The target is a DUF5082 domain-containing protein from Bacillaceae, or possibly one domain of it: MTRAHLQQQYNSMHQQVLSCQAESRSLEEQLEFVREKKEELKSLKNDFKTNKQDATLVDLSISIMQWRGSNYGLYHDEYIRDLVNDKYAKLINDIDHNLDALVTEERRLENKLLDNQGLIGRLRQGLNWITSEIEKLAN

The starting antibody Fv, numbered sequentially along each chain, is: VH: EVKLVESGGGLVQPGGSLTLSCATSGFSFEYHVMYWVRQTPEKRLEWVAYIQEFENEKYYSDAVKGRFTISRDNAKNTLFLQMSRLKSEDTAVYYCAREFNFAMDYWGQGTSVTVSS VL: DVVMTQTPLSLPVSLGDQASISCRSSQSLLQSDGETYLHWYLQKPGQSPKLLIYKVSNRASGVPDRFSGSGSGTDFTLKISRVEAEDLGVYFCSQTNVNYLTTFGGGTKLEIK

Computed backbone of the complex, before any changes:
Amino acid sequence: MTRAHLQQQYNSMHQQVLSCQAESRSLEEQLEFVREKKEELKSLKNDFKTNKQDATLVDLSISIMQWRGSNYGLYHDEYIRDLVNDKYAKLINDIDHNLDALVTEERRLENKLLDNQGLIGRLRQGLNWITSEIEKLAN
Amino acid sequence: EVKLVESGGGLVQPGGSLTLSCATSGFSFEYHVMYWVRQTPEKRLEWVAYIQEFENEKYYSDAVKGRFTISRDNAKNTLFLQMSRLKSEDTAVYYCAREFNFAMDYWGQGTSVTVSS
Amino acid sequence: DVVMTQTPLSLPVSLGDQASISCRSSQSLLQSDGETYLHWYLQKPGQSPKLLIYKVSNRASGVPDRFSGSGSGTDFTLKISRVEAEDLGVYFCSQTNVNYLTTFGGGTKLEIK
């Protein structure tokens, strides 16, 4: 093992460490973004659950006011209630689908980050060994 | 023989600044990750910062982030810690240390920093 | 942050006794590279800390074989088979992750009865 050979091994592994560190920073940013969006969707889902209950109460309130002037209120109440339930169910299903996708992406990013950190650890132990060998030859 | 010698400590008022130095010899300094660690008056050890070989990356504890800057001069085999906006909580003996297997195998003798009004 | 808890805080011994110092972490120290970066240091009176044990059980250069380290996960132990006067001082455990983020235990003072 010559000094020149050890230096080439060092340079190769050192570049891999730098590349892995840059990737780790990118993965951490992506993971933070996914987590933020996951929490935003959870909050939105809760808001829609509250708004569905409130929308039903508003719809009944509107029907009471319209009842003063027409029989349209009875037919309108049934139609509005059915439409709200259908749109609400579809919206909640779409939100749950997106939440499942975000949870899946979160797990994927977490696993890639762990793999990358493991590689960084192994590469850095190799660099420590090569540095020690270079220092022996300098003496 | 691996040798590390810290200097630059002293008495400073709150809000003041100091720069610590760590002169090294006996090893290939530029190839090594280096640490700053401090020991409080209560004798607890606290990691302060580290710097990778060739100044590739620098990291700081939350207690000092934004106030302290770690740096190195590889031509002079010297490690630095620039400290600003010092607080009483920064009162400690400051050590430089060399990385080995993610541990600290050689420590200097330390330099004392006192932040007092 | 990973919290490191050492027990006991003070350990009085007679020369020649066996001593045992415990270090517990708030979370597993097993890293994704398969290693555990749990280290032990001794600070003798009036001196800076010195590395004793690295990566759980590996003795640093020049450390006598009466020192041994063991453990895994969250529980770690430093043992001294026969305490000598030169072993007196404060023992610190530490953990470092692959990003070089280090935390230390609070220390255990080994002293003569």

All structures and binding changes described here are computed predictions, not measurements.

Heavy-chain E53, in CDR-H2, packs against and hydrogen-bonds to target H14 and forms a salt bridge with target R124. Suppose E53P were present: would the antibody become a poorer binder? Yes, the prediction is a far poorer one, with no reliable pose. Proline cannot reproduce the carboxylate's polar contacts, and its ring may also distort the loop.

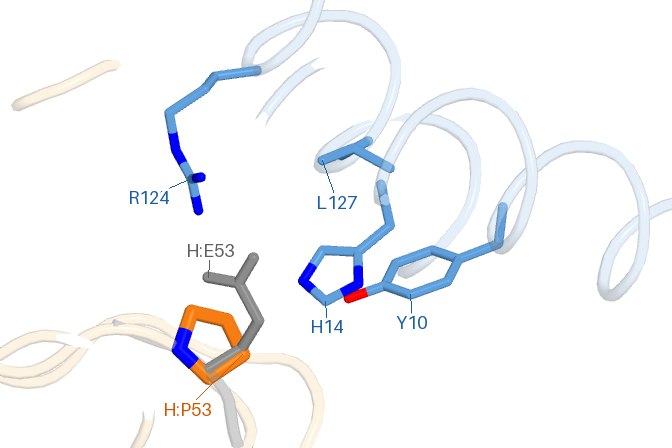
Heavy-chain E53P overlaid on the earlier pose near target Y10, H14, R124 and L127, with the old side chain gray, the new one orange and target residues blue. The close-ups each come from a single predicted structure, whose polar contacts are dashed; the text counts only contacts that most of the models share.

Heavy-chain E99 hydrogen-bonds to target N128, heavy-chain N101 grazes target Q125 and N128, and light-chain D33 rests on target G118 and G121. Should the combination of heavy-chain E99M and N101G with light-chain D33Q be avoided? Yes, predicted binding drops sharply, and no convincing complex emerges. Glycine might loosen CDR-H3, or glutamine might crowd the target's glycines, but neither can be singled out.

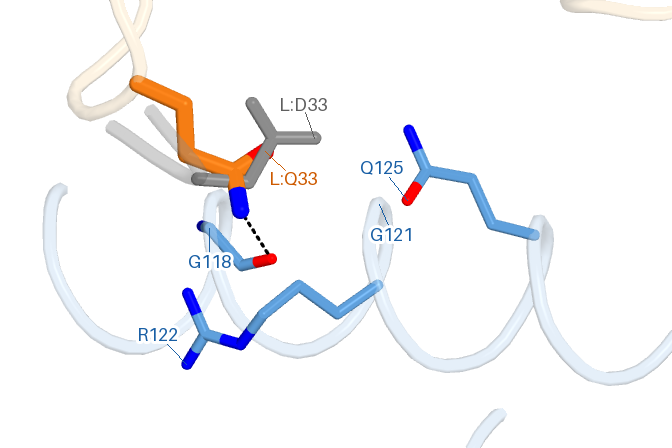
Light-chain D33Q with target G118, G121, R122 and Q125.

Is heavy-chain E99T alone, replacing the CDR-H3 glutamate that bonds to target N128, something you would regret ordering? No, it improves predicted binding and becomes the current lead. T99 makes no lasting target contact. Light-chain D33 gains a hydrogen bond to target Q125 as light-chain K55 loses its own, and light-chain V98 now packs on target I120. Removing a charge from the edge of the contact may let the surrounding loops settle better.

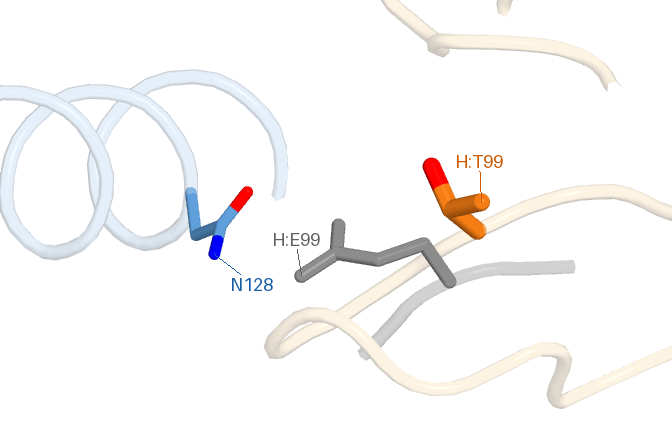
Heavy-chain E99T with target N128.

Next door, heavy-chain F100 lies against target N128. Can you tell how binding shifts, if at all, with F100Q? The prediction shifts upward, and this variant becomes the current lead. Q100 only brushes target N128 and S132, while light-chain Y100 gains a hydrogen bond to N128 and heavy-chain E53 stops packing on target Y10. A flexible amide plausibly suits this polar patch better than an aromatic ring does.

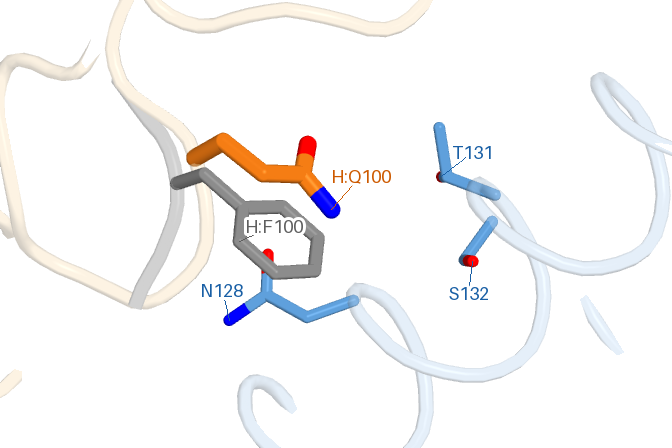
Heavy-chain F100Q with target N128, T131 and S132.

Heavy-chain N56 hydrogen-bonds to target H14 and packs on L18, while heavy-chain Y59 and N101 lightly touch target Q21 and N128, respectively. Do N56F, Y59D and N101D together leave binding intact? No, they severely impair predicted binding, leaving no trustworthy pose. Phenylalanine cannot keep the side-chain bond to H14, and the aspartates add charges that may lack partners. Any of these could be responsible.

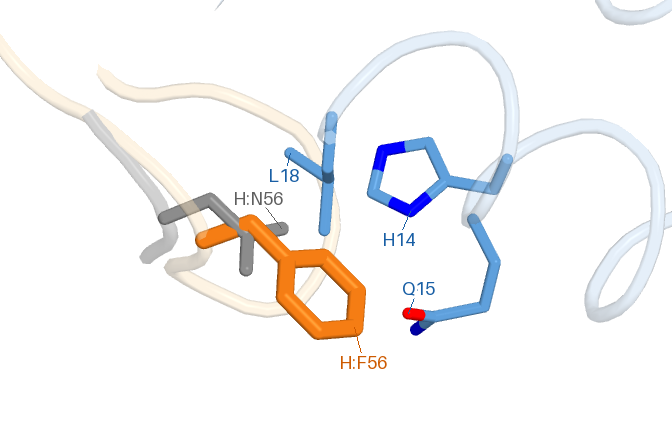
Heavy-chain N56F with target H14, Q15 and L18.

Heavy-chain S28 packs on target E135 and bonds to it through the backbone, and heavy-chain E57 forms a salt bridge with target R25. Light-chain Y100 packs on target R124 and hydrogen-bonds to N128. Suppose heavy-chain S28N and E57L and light-chain Y100G were present: would the antibody be a poorer binder? Yes, a much poorer one in the prediction, which finds no dependable placement. Losing both a charge pair and an aromatic ring could explain this, though the effects cannot be separated.

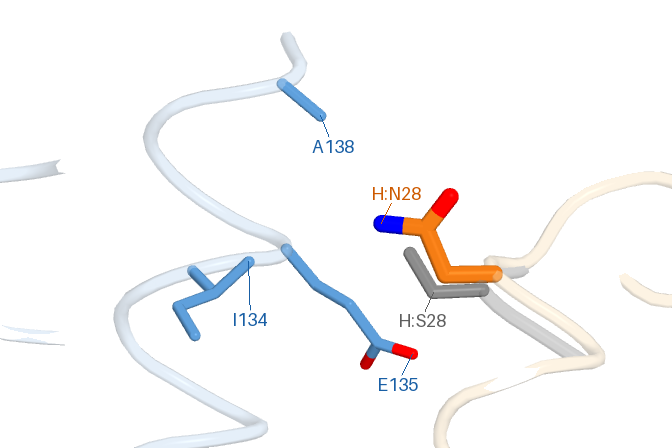
Heavy-chain S28N overlaid on the earlier pose near target I134, E135 and A138.

In the current lead, heavy-chain S28 still sits against target E135, while heavy-chain E55 and T99 have no persistent target contacts. Should S28D, E55D and T99L together be avoided? No, they boost predicted binding, and all three pass into the current lead.

D28 forms a salt bridge with target R3, while D55 and L99 still make no steady contact. Heavy-chain Y31 trades its packing on target T131 and I134 for a backbone hydrogen bond to Y10, and heavy-chain H32 loses its bond to target E135. Heavy-chain E53 and F54 gain packing on target Y10 and H14, respectively. The new charge pair may draw the loops toward the target's N-terminal helix, but no mutation here can take sole credit.

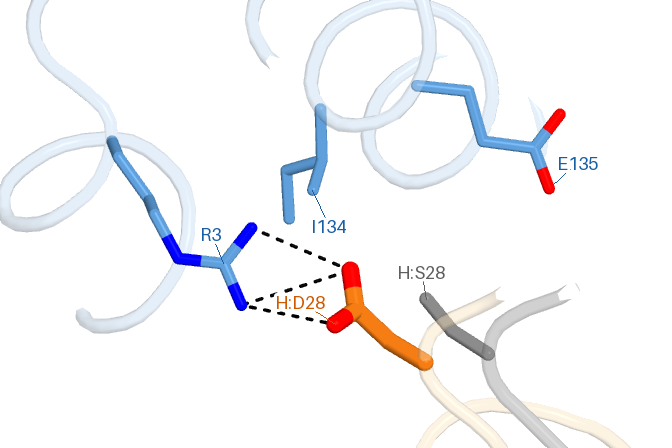
Heavy-chain S28D with target R3, I134 and E135.

Heavy-chain E53 now packs against and hydrogen-bonds to both target Y10 and H14. Would you regret ordering E53L? Probably, since predicted binding gets far worse and the pose becomes uncertain. Leucine offers similar bulk but no hydrogen bonds. Taken with the proline result, this suggests that the position needs polar chemistry as well as packing.

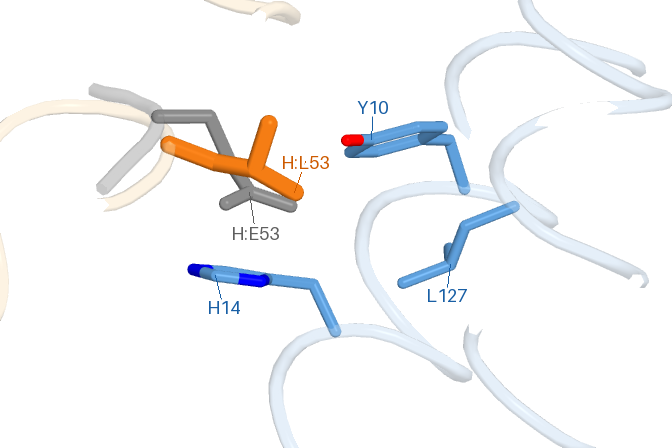
Heavy-chain E53L overlaid on the earlier pose near target Y10, H14 and L127.

Light-chain N99, in CDR-L3, just reaches target Q21, I120 and R124. Which way does binding move, if at all, with N99Y? It is predicted to move downward, so the current lead stays. The tyrosine packs on target Q21, Q117 and I120 and hydrogen-bonds to S24, and heavy-chain Y31 regains target I134. However, the heavy-chain N101 backbone and light-chain Y100 both lose hydrogen bonds to target N128. The larger ring seems to win local contacts by nudging the antibody away from more valuable ones.

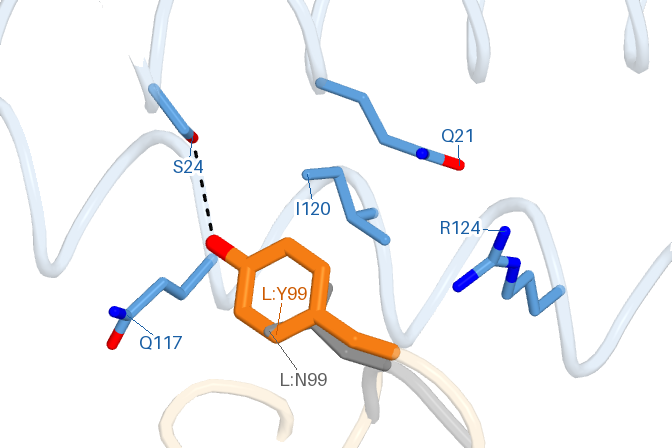
Light-chain N99Y with target Q21, S24, Q117, I120 and R124.

Light-chain D33 lies on target G118 and G121 and bonds to Q125. Light-chain N99 skims the surface, and light-chain Y100 contacts target R124 and N128. Do D33E, N99S and Y100F, a set of conservative mutations, leave binding intact? No, predicted binding suffers badly, and no clear pose is found. Glutamate may be too long for the snug fit over the glycines, and phenylalanine lacks the hydroxyl to bond with N128, but the individual costs are unknown.

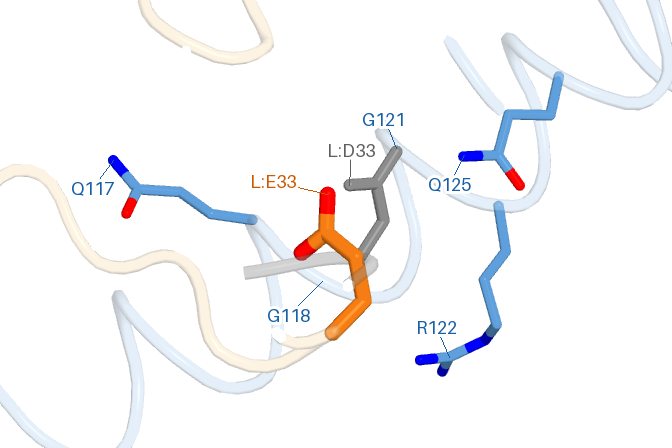
Light-chain D33E with target Q117, G118, G121, R122 and Q125.

Heavy-chain F102, in CDR-H3, packs on target R124 and Q125. Suppose F102Y were present: would the added hydroxyl make a poorer binder? Yes, the modelled binding is far poorer. Y102 keeps R124 but loses Q125, and light-chain N99 gains a hydrogen bond to R124. The heavy-chain N101 backbone lets go of target N128, while light-chain D33 and V98 lose packing on target G118 and Q117, respectively. There is probably too little room for the hydroxyl, so both chains shift.

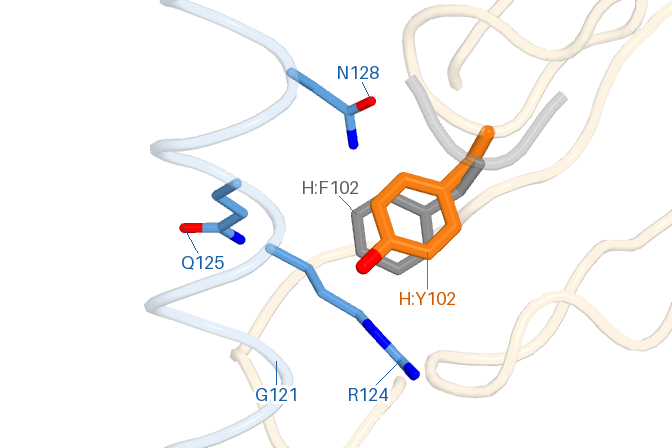
Heavy-chain F102Y with target G121, R124, Q125 and N128.

Heavy-chain R98, at the base of CDR-H3, forms a salt bridge with target E135. Should R98Y be avoided? Yes, predicted binding drops. Y98 has no stable target contact, and heavy-chain D28 ends up against E135, gaining a backbone hydrogen bond but bringing like charges together. Heavy-chain Y31 loses its backbone bond to target Y10, and heavy-chain E53 loses its hold on Y10 as well. The arginine likely both anchors E135 and offsets the negative charge nearby.

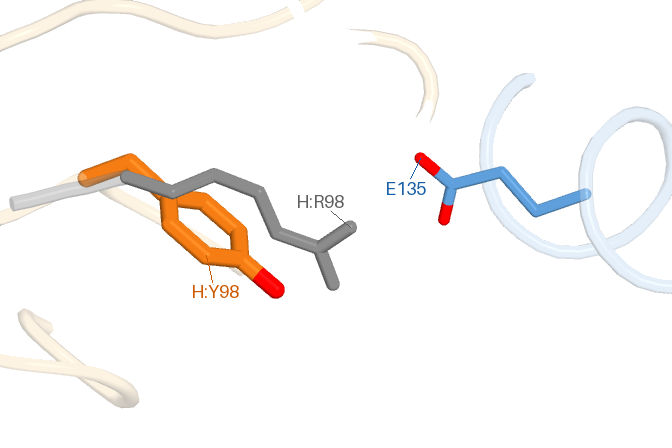
Heavy-chain R98Y with target E135.

Light-chain E35, in CDR-L1, makes only glancing contact with target Q125. Is E35M an order you would regret? Not really, as predicted binding is about unchanged, and the current lead is kept. Methionine touches Q125 just as lightly. Heavy-chain Y31 loses its hydrogen bond to target Q7, with no evident overall cost. This peripheral position appears not to need its charge.

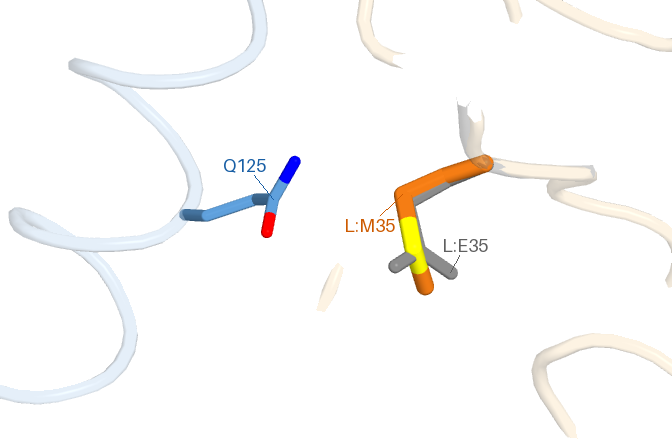
Light-chain E35M with target Q125.

Heavy-chain E53 remains packed against and bonded to target Y10 and H14. Can you tell how binding shifts, if at all, when E53R reverses its charge? The prediction shifts downward, and the antibody adopts a different pose. R53 forms salt bridges with target D96 and D100, bonds to the D96 backbone and packs on target L99. A positive side chain presumably fits poorly at the original site, with target R124 nearby, and the acidic patch it finds does not compensate.

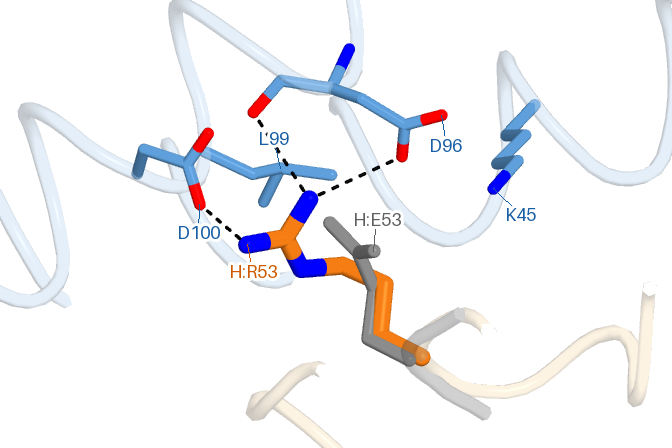
Heavy-chain E53R, with the old binder overlaid on the new pose, near target K45, D96, L99 and D100.

Light-chain Y100 packs on target R124 and hydrogen-bonds to N128. Does Y100T by itself leave binding intact? No, it impairs predicted binding. Threonine still touches R124 but no longer bonds to N128, and the heavy-chain N101 backbone loses N128 too. Heavy-chain E53 gives up target Y10 for a salt bridge with R124. Tyrosine's reach and hydroxyl both seem useful, which fits the poor results of the combinations carrying glycine or phenylalanine here.

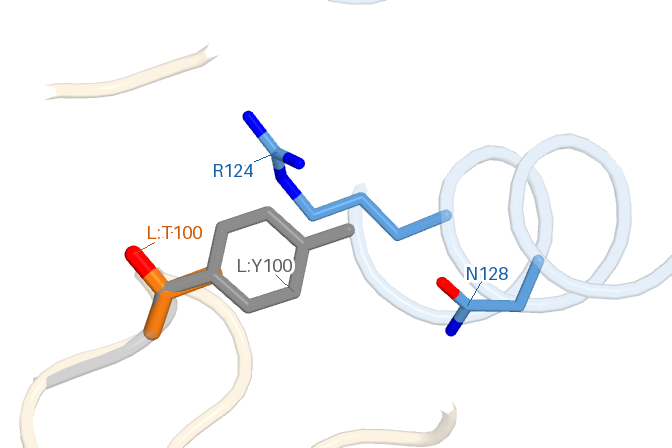
Light-chain Y100T with target R124 and N128.

The best design overall carries heavy-chain S28D, E55D, E99L (by way of threonine) and F100Q, with the light chain unchanged. It is predicted to bind far better than the start, and its modelled interface is moderately confident. Its sequence is: VH: EVKLVESGGGLVQPGGSLTLSCATSGFDFEYHVMYWVRQTPEKRLEWVAYIQEFDNEKYYSDAVKGRFTISRDNAKNTLFLQMSRLKSEDTAVYYCARLQNFAMDYWGQGTSVTVSS VL: DVVMTQTPLSLPVSLGDQASISCRSSQSLLQSDGETYLHWYLQKPGQSPKLLIYKVSNRASGVPDRFSGSGSGTDFTLKISRVEAEDLGVYFCSQTNVNYLTTFGGGTKLEIK

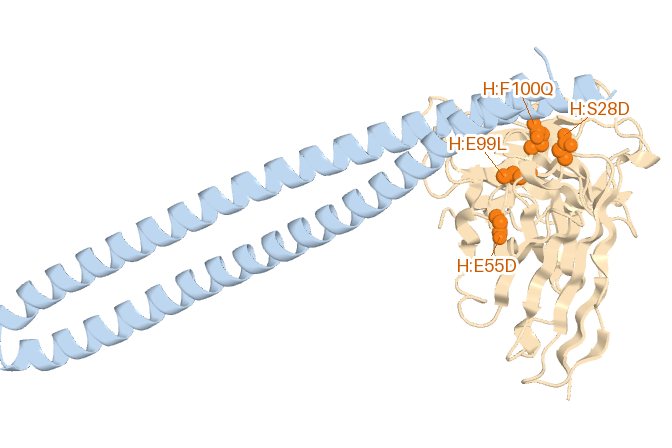
The whole final complex, with the target pale blue, the binder pale orange and side chains that differ from the start shown as orange spheres.

The predictions favor a binder that spans two helical stretches of this target. On the N-terminal stretch, they favor glutamate at heavy-chain 53, bonded to target Y10 and H14; proline, leucine and arginine all fare worse. Heavy-chain Y31, F54 and N56 add aromatic packing and hydrogen bonds around it. Heavy-chain D28 pairs with target R3, although its benefit is seen only alongside other mutations.

On the C-terminal stretch, the predictions favor phenylalanine at heavy-chain 102 against target R124 and Q125, tyrosine at light-chain 100 reaching from target R124 to N128, and arginine at heavy-chain 98 opposite target E135. Heavy-chain 99 does better uncharged, and heavy-chain 100 does better as glutamine, which in the final model bonds to target T131, S132 and the N128 backbone. Light-chain D33 covers the target's glycines and bonds to Q125, while light-chain 35 tolerates methionine.

The predictions disfavor extra bulk at light-chain 99, a hydroxyl on the ring at heavy-chain 102, and removing the charge that partners target E135. They also repeatedly disfavor variants that give up hydrogen bonds to target N128 from light-chain Y100 or the heavy-chain N101 backbone, even when new contacts appear elsewhere.